# Designing an antibody Fv against ribosome-binding factor A

A helical glutamate stands out at this site on ribosome-binding factor A from a Verrucomicrobiota bacterium: the starting antibody meets it with both CDR-H1 and CDR-H2. The rest of the site is mostly helical too, mixing charged side chains with alanines beside a short piece of strand. All structures and binding changes described here are a model's predictions, not experimental observations.

Target sequence (possibly one domain of the protein): MKHRQLRVNELVKRELSAIIAREINFEGVLVSINAVDVTPDLKSAHVFVSILGSATGASVIDKLEAHRSALQAELSRHVVLKYTPHLVFHLDDSIERGSRVLEILNEIDKLDGEGE

Starting Fv: VH: DVQLQESGPSLVKPSQTLSLTCSVTGDSISSGYWSWIRKFPGNRLEYMGYVNSRGDTHYNPSLKSRISITRDTSKNQYYLDLNSVTTEDTATYYCANGPPSYWGQGTLVTVSA VL: DIVLTQSPATLSVTPGNSVSLSCRASQSVEKYLHWYQQKSHESPRLLIKFAKRLESGIPSRFSGSGSGTDFTLSINSVETEDFGMYFCQQDYDPIYTFGGGTKLEIK

This is the structural model for those sequences.
């Protein structure tokens, strides 16, 4: 993975987290973005979320999907990219997220030797 | 249970500004996305735009030079201003919230000399 | 803009029979197609979200199918309360668009 892609991932994660926290009410459930994976062509962003509270993961994903286009439009006001990425929301399984992080770290090590 | 109610004039003259108010009860407009949608004669619906918690807006490009959506959180109200109207702006105007799951009852605005 | 074309414009049905309403998009909207009902003098009511998911409180006689460009709303055993206008809507793009509507009326 390129340094630019990792920085884009962090920027999108930070900005989207702020937007979601401000605009969407999950009724006593804490929702956090754990990771974002923006595709290299910048056209899609995979957003991994976790929840703390009594709501089901499916209900949280449903509410995020219901606001997807507004979140995308607002993200474009805070993150200047060639494309506004299409958001795809996933409930974060800690095992699945860990596997994805390891894949990303492997790609970084291959590309530019950031194993310091 | 969110309730939205439109208010404003039912008749506006061409070239004037159409101004509407949406009064919201059952939830605070200090967060979320608060939108305007209109239905033309012949049943065509058009999404006009929204305002968010910070006062940021997103407008339909077809209206971008004429539309303004603003809010007053102390009154729990948000507003539509549509400048330089023509008879083609005659429609039923709805305020709405969410994806939108909640709609006002709508108010008919006629643009006529 | 993504154009949504609904057909037929008017559909006459005897209560108890089943119907299907069509919505075709000018380009793929993937699953991001939603169905609304609007009865006379009422605001629109969301029926189906994401092409196939029934909204809470909507009777199970309503169902949705399709993806990409071709979508169908089906009503099994139409009841008298079902008459009115039906609209499809896409939110694949940040600016939503609606279909022209199908009027469901008593035969």

Binder residues are marked HC (heavy chain) or LC (light chain), and numbering runs sequentially along each chain, without an antibody numbering scheme. Each step is built on and compared with the incumbent, the best design so far.

## Step 1: HC S53G

HC S53G leaves predicted affinity about level and is not kept. This CDR-H2 serine hydrogen-bonds to target E23, the glutamate above, through both side chain and backbone. Glycine retains the backbone bond, so the hydroxyl appears dispensable.

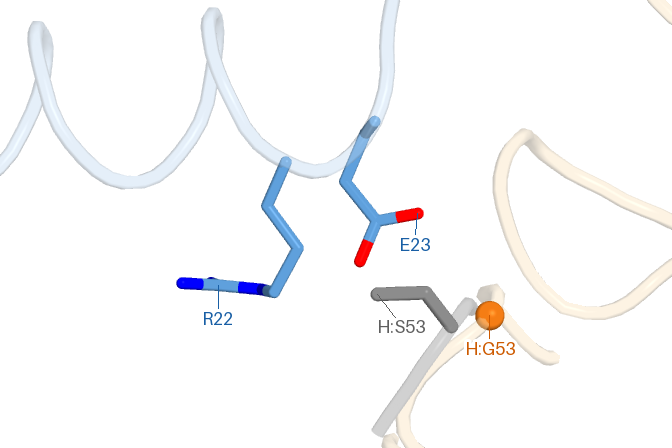
HC S53G beside target R22 and E23, with the old side chain in gray, the new in orange and target residues in blue. Here and below, any dashes link polar atoms that lie close in one sampled model; the text counts only contacts that most of the models share.

## Step 2: LC K49R

LC K49R is predicted to be tolerated, without a gain, so the incumbent stays. The framework lysine forms a salt bridge with target D62, whereas arginine only brushes D62 and A66. That bridge may matter little, or shifted CDR-L3 contacts with target S69 may compensate.

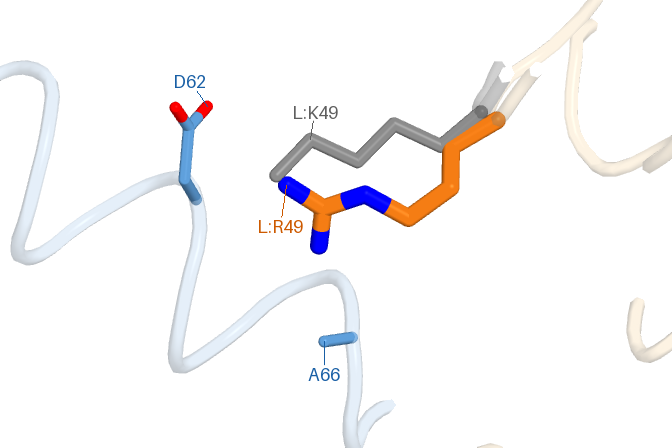
LC K49R with target D62 and A66.

## Step 3: HC Y33K + HC S53G

With HC Y33K + HC S53G, predicted affinity falls sharply. The CDR-H1 tyrosine lies against target E23, H67 and A70 and hydrogen-bonds to E74, but the variant cannot be placed reliably. Since HC S53G alone is neutral, suspicion rests on the lysine, a flexible, charged substitute for a broad ring.

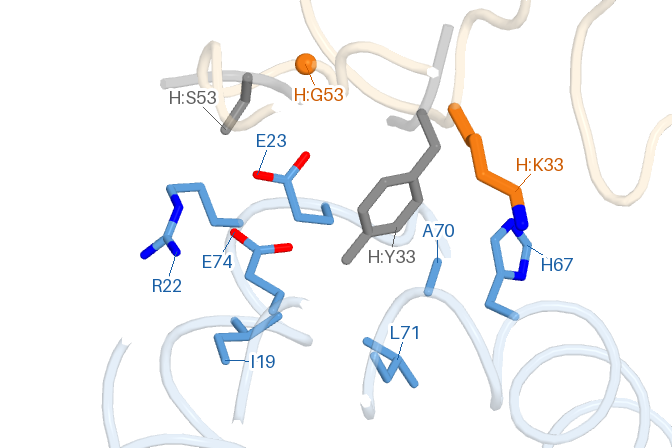
HC Y33K + HC S53G laid onto the earlier pose, near target E23, H67, A70 and E74.

## Step 4: HC S53G + HC G98L + LC E30F

HC S53G + HC G98L + LC E30F comes out ahead in the prediction, and all three swaps enter the incumbent. HC G53 keeps the backbone bond to target E23. In CDR-H3, HC L98 grazes target H67 as the glycine did, while neighboring HC P99 now rests against it. In CDR-L1, LC F30 trades a faint touch on target H86 for no lasting contact. These small changes do not clearly explain the gain.

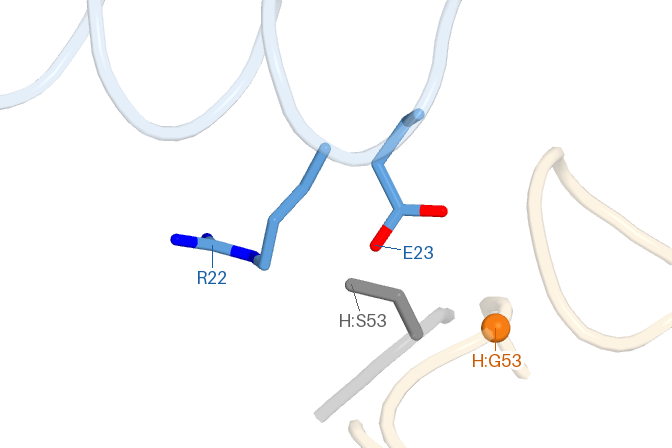
HC S53G with target R22 and E23.

## Step 5: HC G32F + LC Y32L + LC P94G

HC G32F + LC Y32L + LC P94G is far inferior by the score and yields no trustworthy pose. In the incumbent, HC G32 bonds to target E23 through its backbone, LC Y32 covers target R68 and H86, and LC P94 meets target A73. Crowding at the glycine, a lost ring or a looser CDR-L3 could each be responsible.

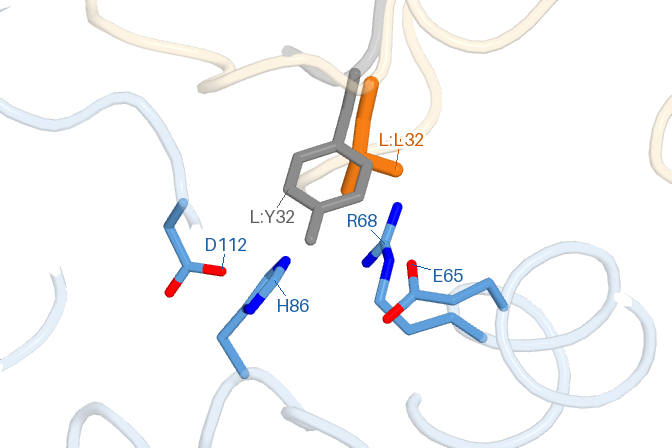
LC Y32L laid onto the earlier pose, near target E65, R68 and H86.

## Step 6: HC Y50W + HC L98M + LC D91Y

The modelled interaction gets much weaker with HC Y50W + HC L98M + LC D91Y. In CDR-H2, tryptophan gives up the tyrosine's hydrogen bond to target R77 and shifts from A73 to A70, while HC M98 makes only glancing contacts. In CDR-L3, LC Y91 reaches target A66 and S69 but loses the aspartate's salt bridge and backbone bond to R68. The backbone bonds from HC G32 and G53 to target E23 also vanish, suggesting disruption across the site.

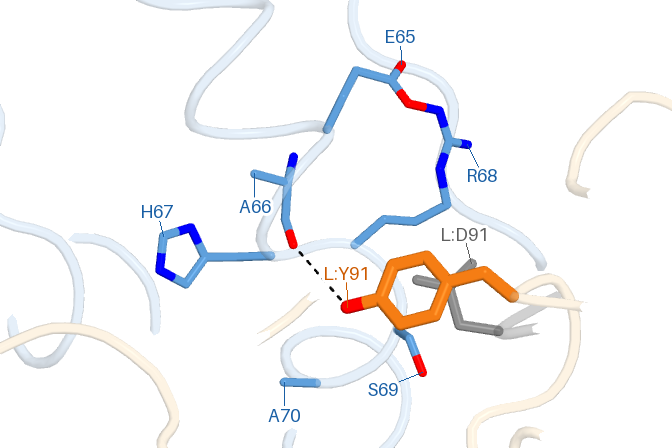
LC D91Y with target A66, R68 and S69.

## Step 7: HC Y50W + LC Y32R + LC R53N

HC Y50W + LC Y32R + LC R53N comes out behind in the prediction. HC W50 spreads over target A70, A73 and E74 without the bond to R77. LC R32 pairs with target E65 but brings positive charge next to R68, whose salt bridge with LC D91 disappears. In CDR-L2, LC N53 drops the bridge to target D62. Together, these losses seem to outweigh the new pairing.

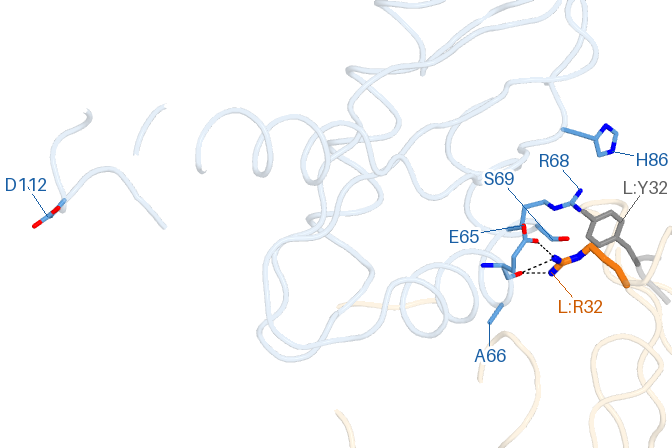
LC Y32R with target E65, R68 and H86.

## Step 8: HC R54H

HC R54H raises predicted affinity and joins the incumbent. The CDR-H2 arginine lies against target R22, putting positive charges side by side. Histidine, shorter and mostly uncharged, preserves that packing and adds a hydrogen bond to target E23. Reduced repulsion and the new bond probably both help.

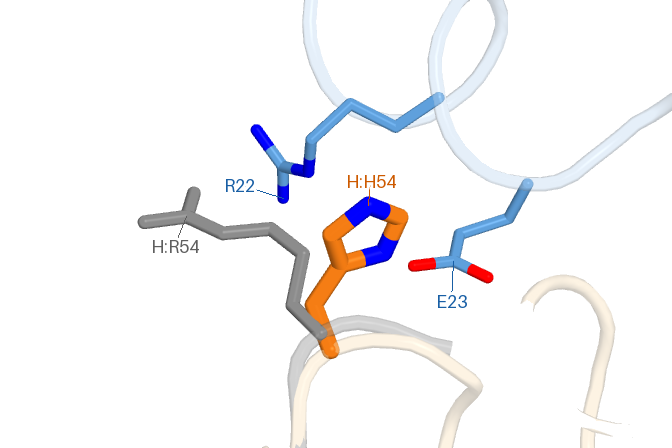
HC R54H with target R22 and E23.

## Step 9: LC D91S

LC D91S is predicted to be severely damaging. Serine holds the backbone hydrogen bond to target R68 but cannot form the aspartate's salt bridge. With no other swap involved, this points to the charge pair as an anchor, in line with its loss in steps 6 and 7.

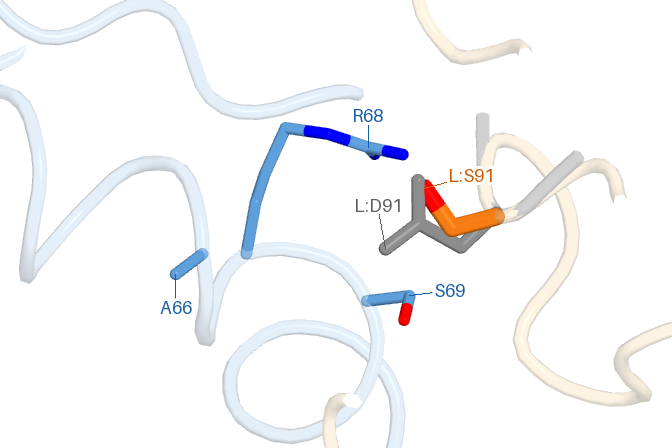
LC D91S with target A66, R68 and S69.

## Step 10: HC G32N + HC D56S

HC G32N + HC D56S falls far behind in the prediction, with no dependable placement on the target. Serine removes a negative charge near target E74, which might seem helpful. Asparagine adds a side chain where HC G32 approaches target E23 backbone to backbone. Either swap, or both, could be the cause.

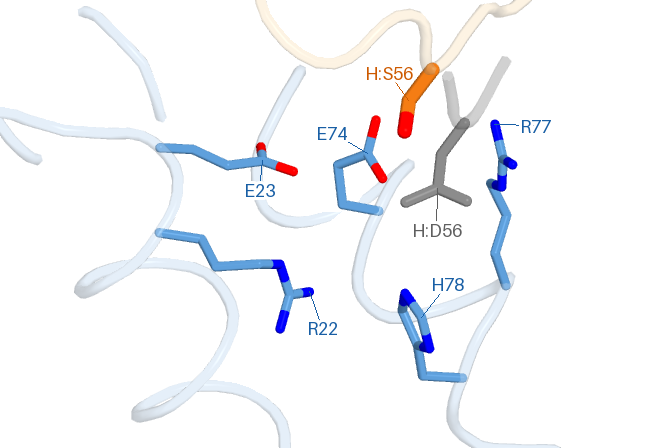
HC D56S with target E74, R77 and H78.

## Step 11: HC H54N + LC P94D

Predicted affinity falls steeply for HC H54N + LC P94D, and the model cannot settle on a pose. The swaps remove the histidine ring that meets target R22 and E23 and put a charge where proline touches target A73. Both are plausible costs, but they cannot be separated here.

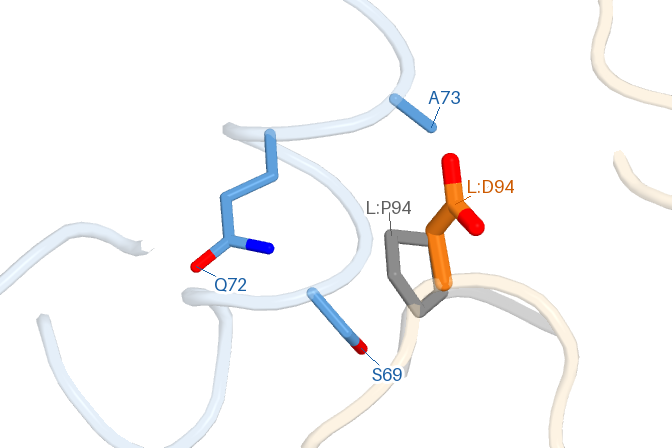
LC P94D laid onto the earlier pose, near target S69, Q72 and A73.

## Step 12: LC Y92K + LC Y96Q

LC Y92K + LC Y96Q weakens the modelled interaction. LC K92 keeps the backbone bond to target R68 but loses the ring's contact with H86. LC Q96 only skims target S69, where tyrosine both packs and hydrogen-bonds. Flexible polar side chains seem to cover this patch less well than the CDR-L3 rings.

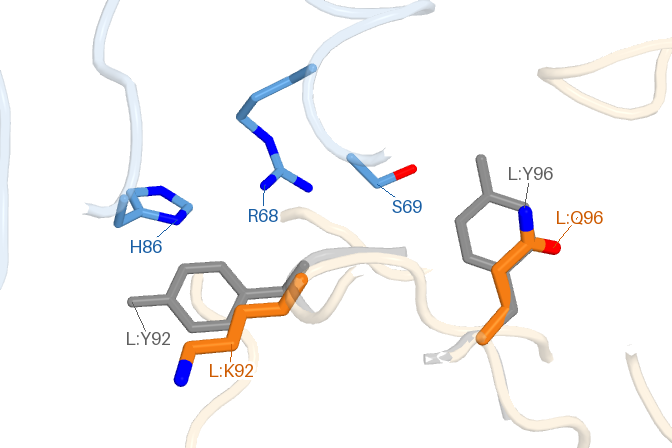
LC Y92K + LC Y96Q with target R68, S69 and H86.

## Step 13: HC P99K + LC Y32F + LC D93N

HC P99K + LC Y32F + LC D93N is predicted to be highly damaging and leaves the binding mode uncertain. Lysine replaces a proline nestled against target A66 and H67, and phenylalanine lacks the hydroxyl that bonds to target E65. LC D93 has no persistent contact to lose. A charge on the A66 patch may be costly, though no swap is isolated.

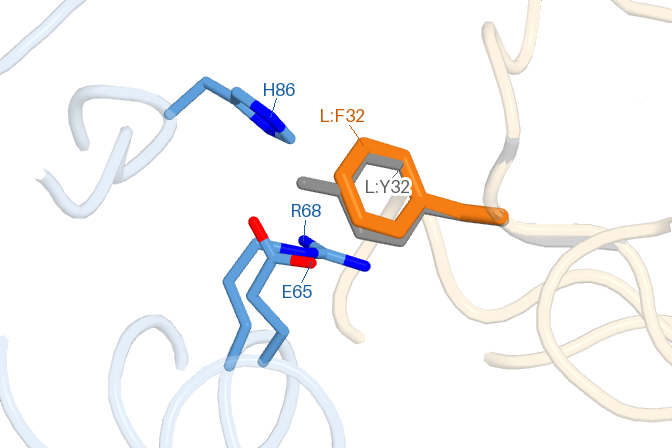
LC Y32F laid onto the earlier pose, near target E65, R68 and H86.

## Step 14: HC D56I

HC D56I makes the modelled interaction much weaker. Isoleucine removes the apparent repulsion with target E74 and rests against it, yet HC S31, G32 and G53 all lose contacts with target E23. The aspartate may help position the heavy-chain loops, a role that could also bear on step 10.

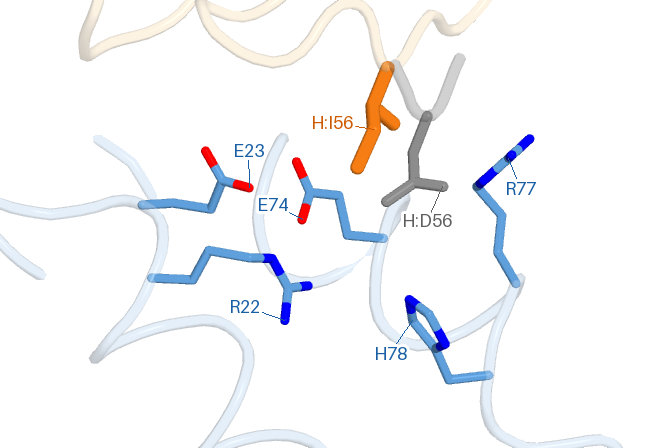
HC D56I with target E23, E74 and R77.

## Step 15: HC T57E

HC T57E is roughly even by the score and is not carried forward. The CDR-H2 threonine's light contact with target R77 becomes a backbone hydrogen bond. No salt bridge forms, which may be why the complementary charge brings no clear benefit.

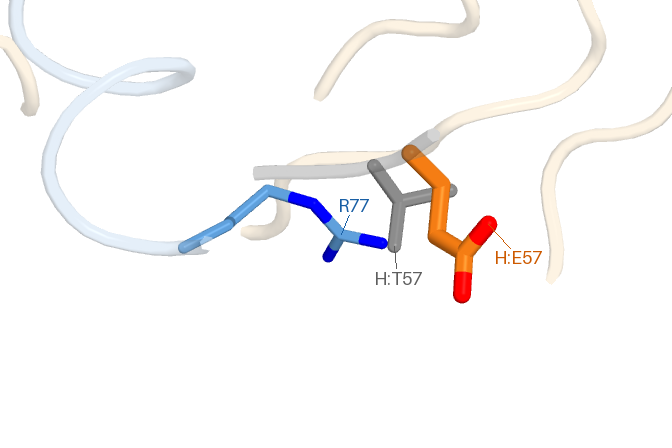
HC T57E with target R77.

## Step 16: HC Y33F + HC P99F

HC Y33F + HC P99F makes the modelled interaction much stronger, and both swaps enter the incumbent. HC F33 retains the packing against target E23, H67, A70 and E74, while the hydrogen bond to E74 passes to HC Y50. HC F99 sits on target A66, without the proline's contact with H67. HC D56 now leans on target R77, and LC Y32 loses its bond to target E65. Nonpolar rings may fit this alanine-rich face well, but neither swap can be credited alone.

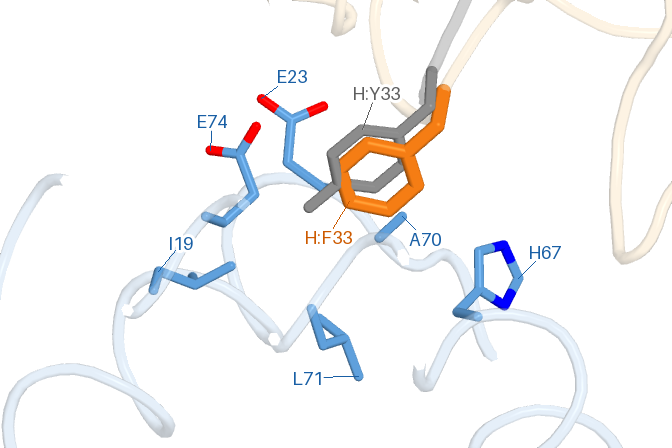
HC Y33F with target E23, H67, A70 and E74.

## Step 17: LC Y32F + LC D93V

With LC Y32F + LC D93V, predicted affinity falls. LC F32 stays against target R68 but leaves H86. LC V93 just reaches target S69, while adjacent LC P94 loses its contact there. Thinner light-chain packing is a possible explanation.

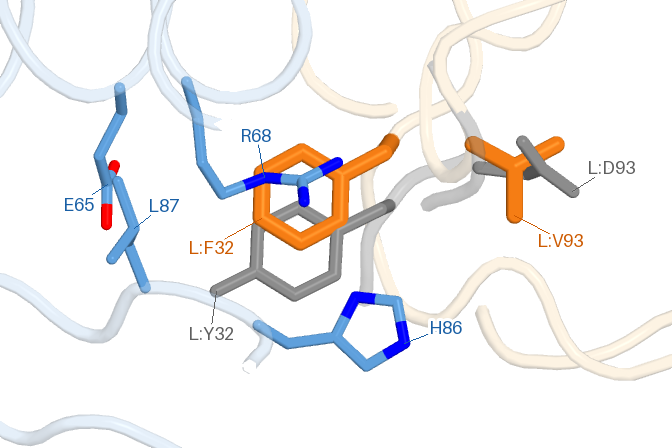
LC Y32F + LC D93V with target E65, R68 and H86.

## The best design

The step 16 design carries HC Y33F + HC S53G + HC R54H + HC G98L + HC P99F + LC E30F. It is far superior to the start by the score, and its interface is predicted with confidence.

Final Fv: VH: DVQLQESGPSLVKPSQTLSLTCSVTGDSISSGFWSWIRKFPGNRLEYMGYVNGHGDTHYNPSLKSRISITRDTSKNQYYLDLNSVTTEDTATYYCANLFPSYWGQGTLVTVSA VL: DIVLTQSPATLSVTPGNSVSLSCRASQSVFKYLHWYQQKSHESPRLLIKFAKRLESGIPSRFSGSGSGTDFTLSINSVETEDFGMYFCQQDYDPIYTFGGGTKLEIK

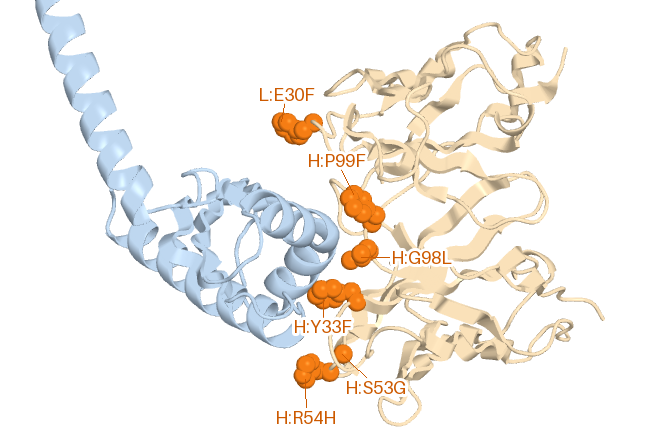
The final complex, with the target pale blue, the binder pale orange and side chains that differ from the start as orange spheres.

## What the target wants

The predictions favor anchoring at target E23 and R68. Target E23 takes backbone hydrogen bonds from HC G32 and G53 and side-chain bonds from HC N52 and H54, with histidine preferred to arginine beside target R22. Target R68 wants the negative charge of LC D91. HC D56 is also worth keeping: despite its nearness to target E74, it forms a salt bridge with R77 in the final model.

Between the anchors, the predictions favor rings and nonpolar side chains, with HC F33, Y50, L98 and F99 over target A66, H67, A70, A73 and E74. On the light chain, LC Y32 and Y92 cover target R68 and H86, LC P94 meets target S69 and A73, and LC R53 pairs with target D62.

The clearest swaps to avoid are those that strip the acid from LC D91 or HC D56. Enlarging HC G32, putting lysine at HC 33 or 99, using tryptophan at HC 50 and replacing the light-chain interface tyrosines are also disfavored, though only on evidence from combined swaps.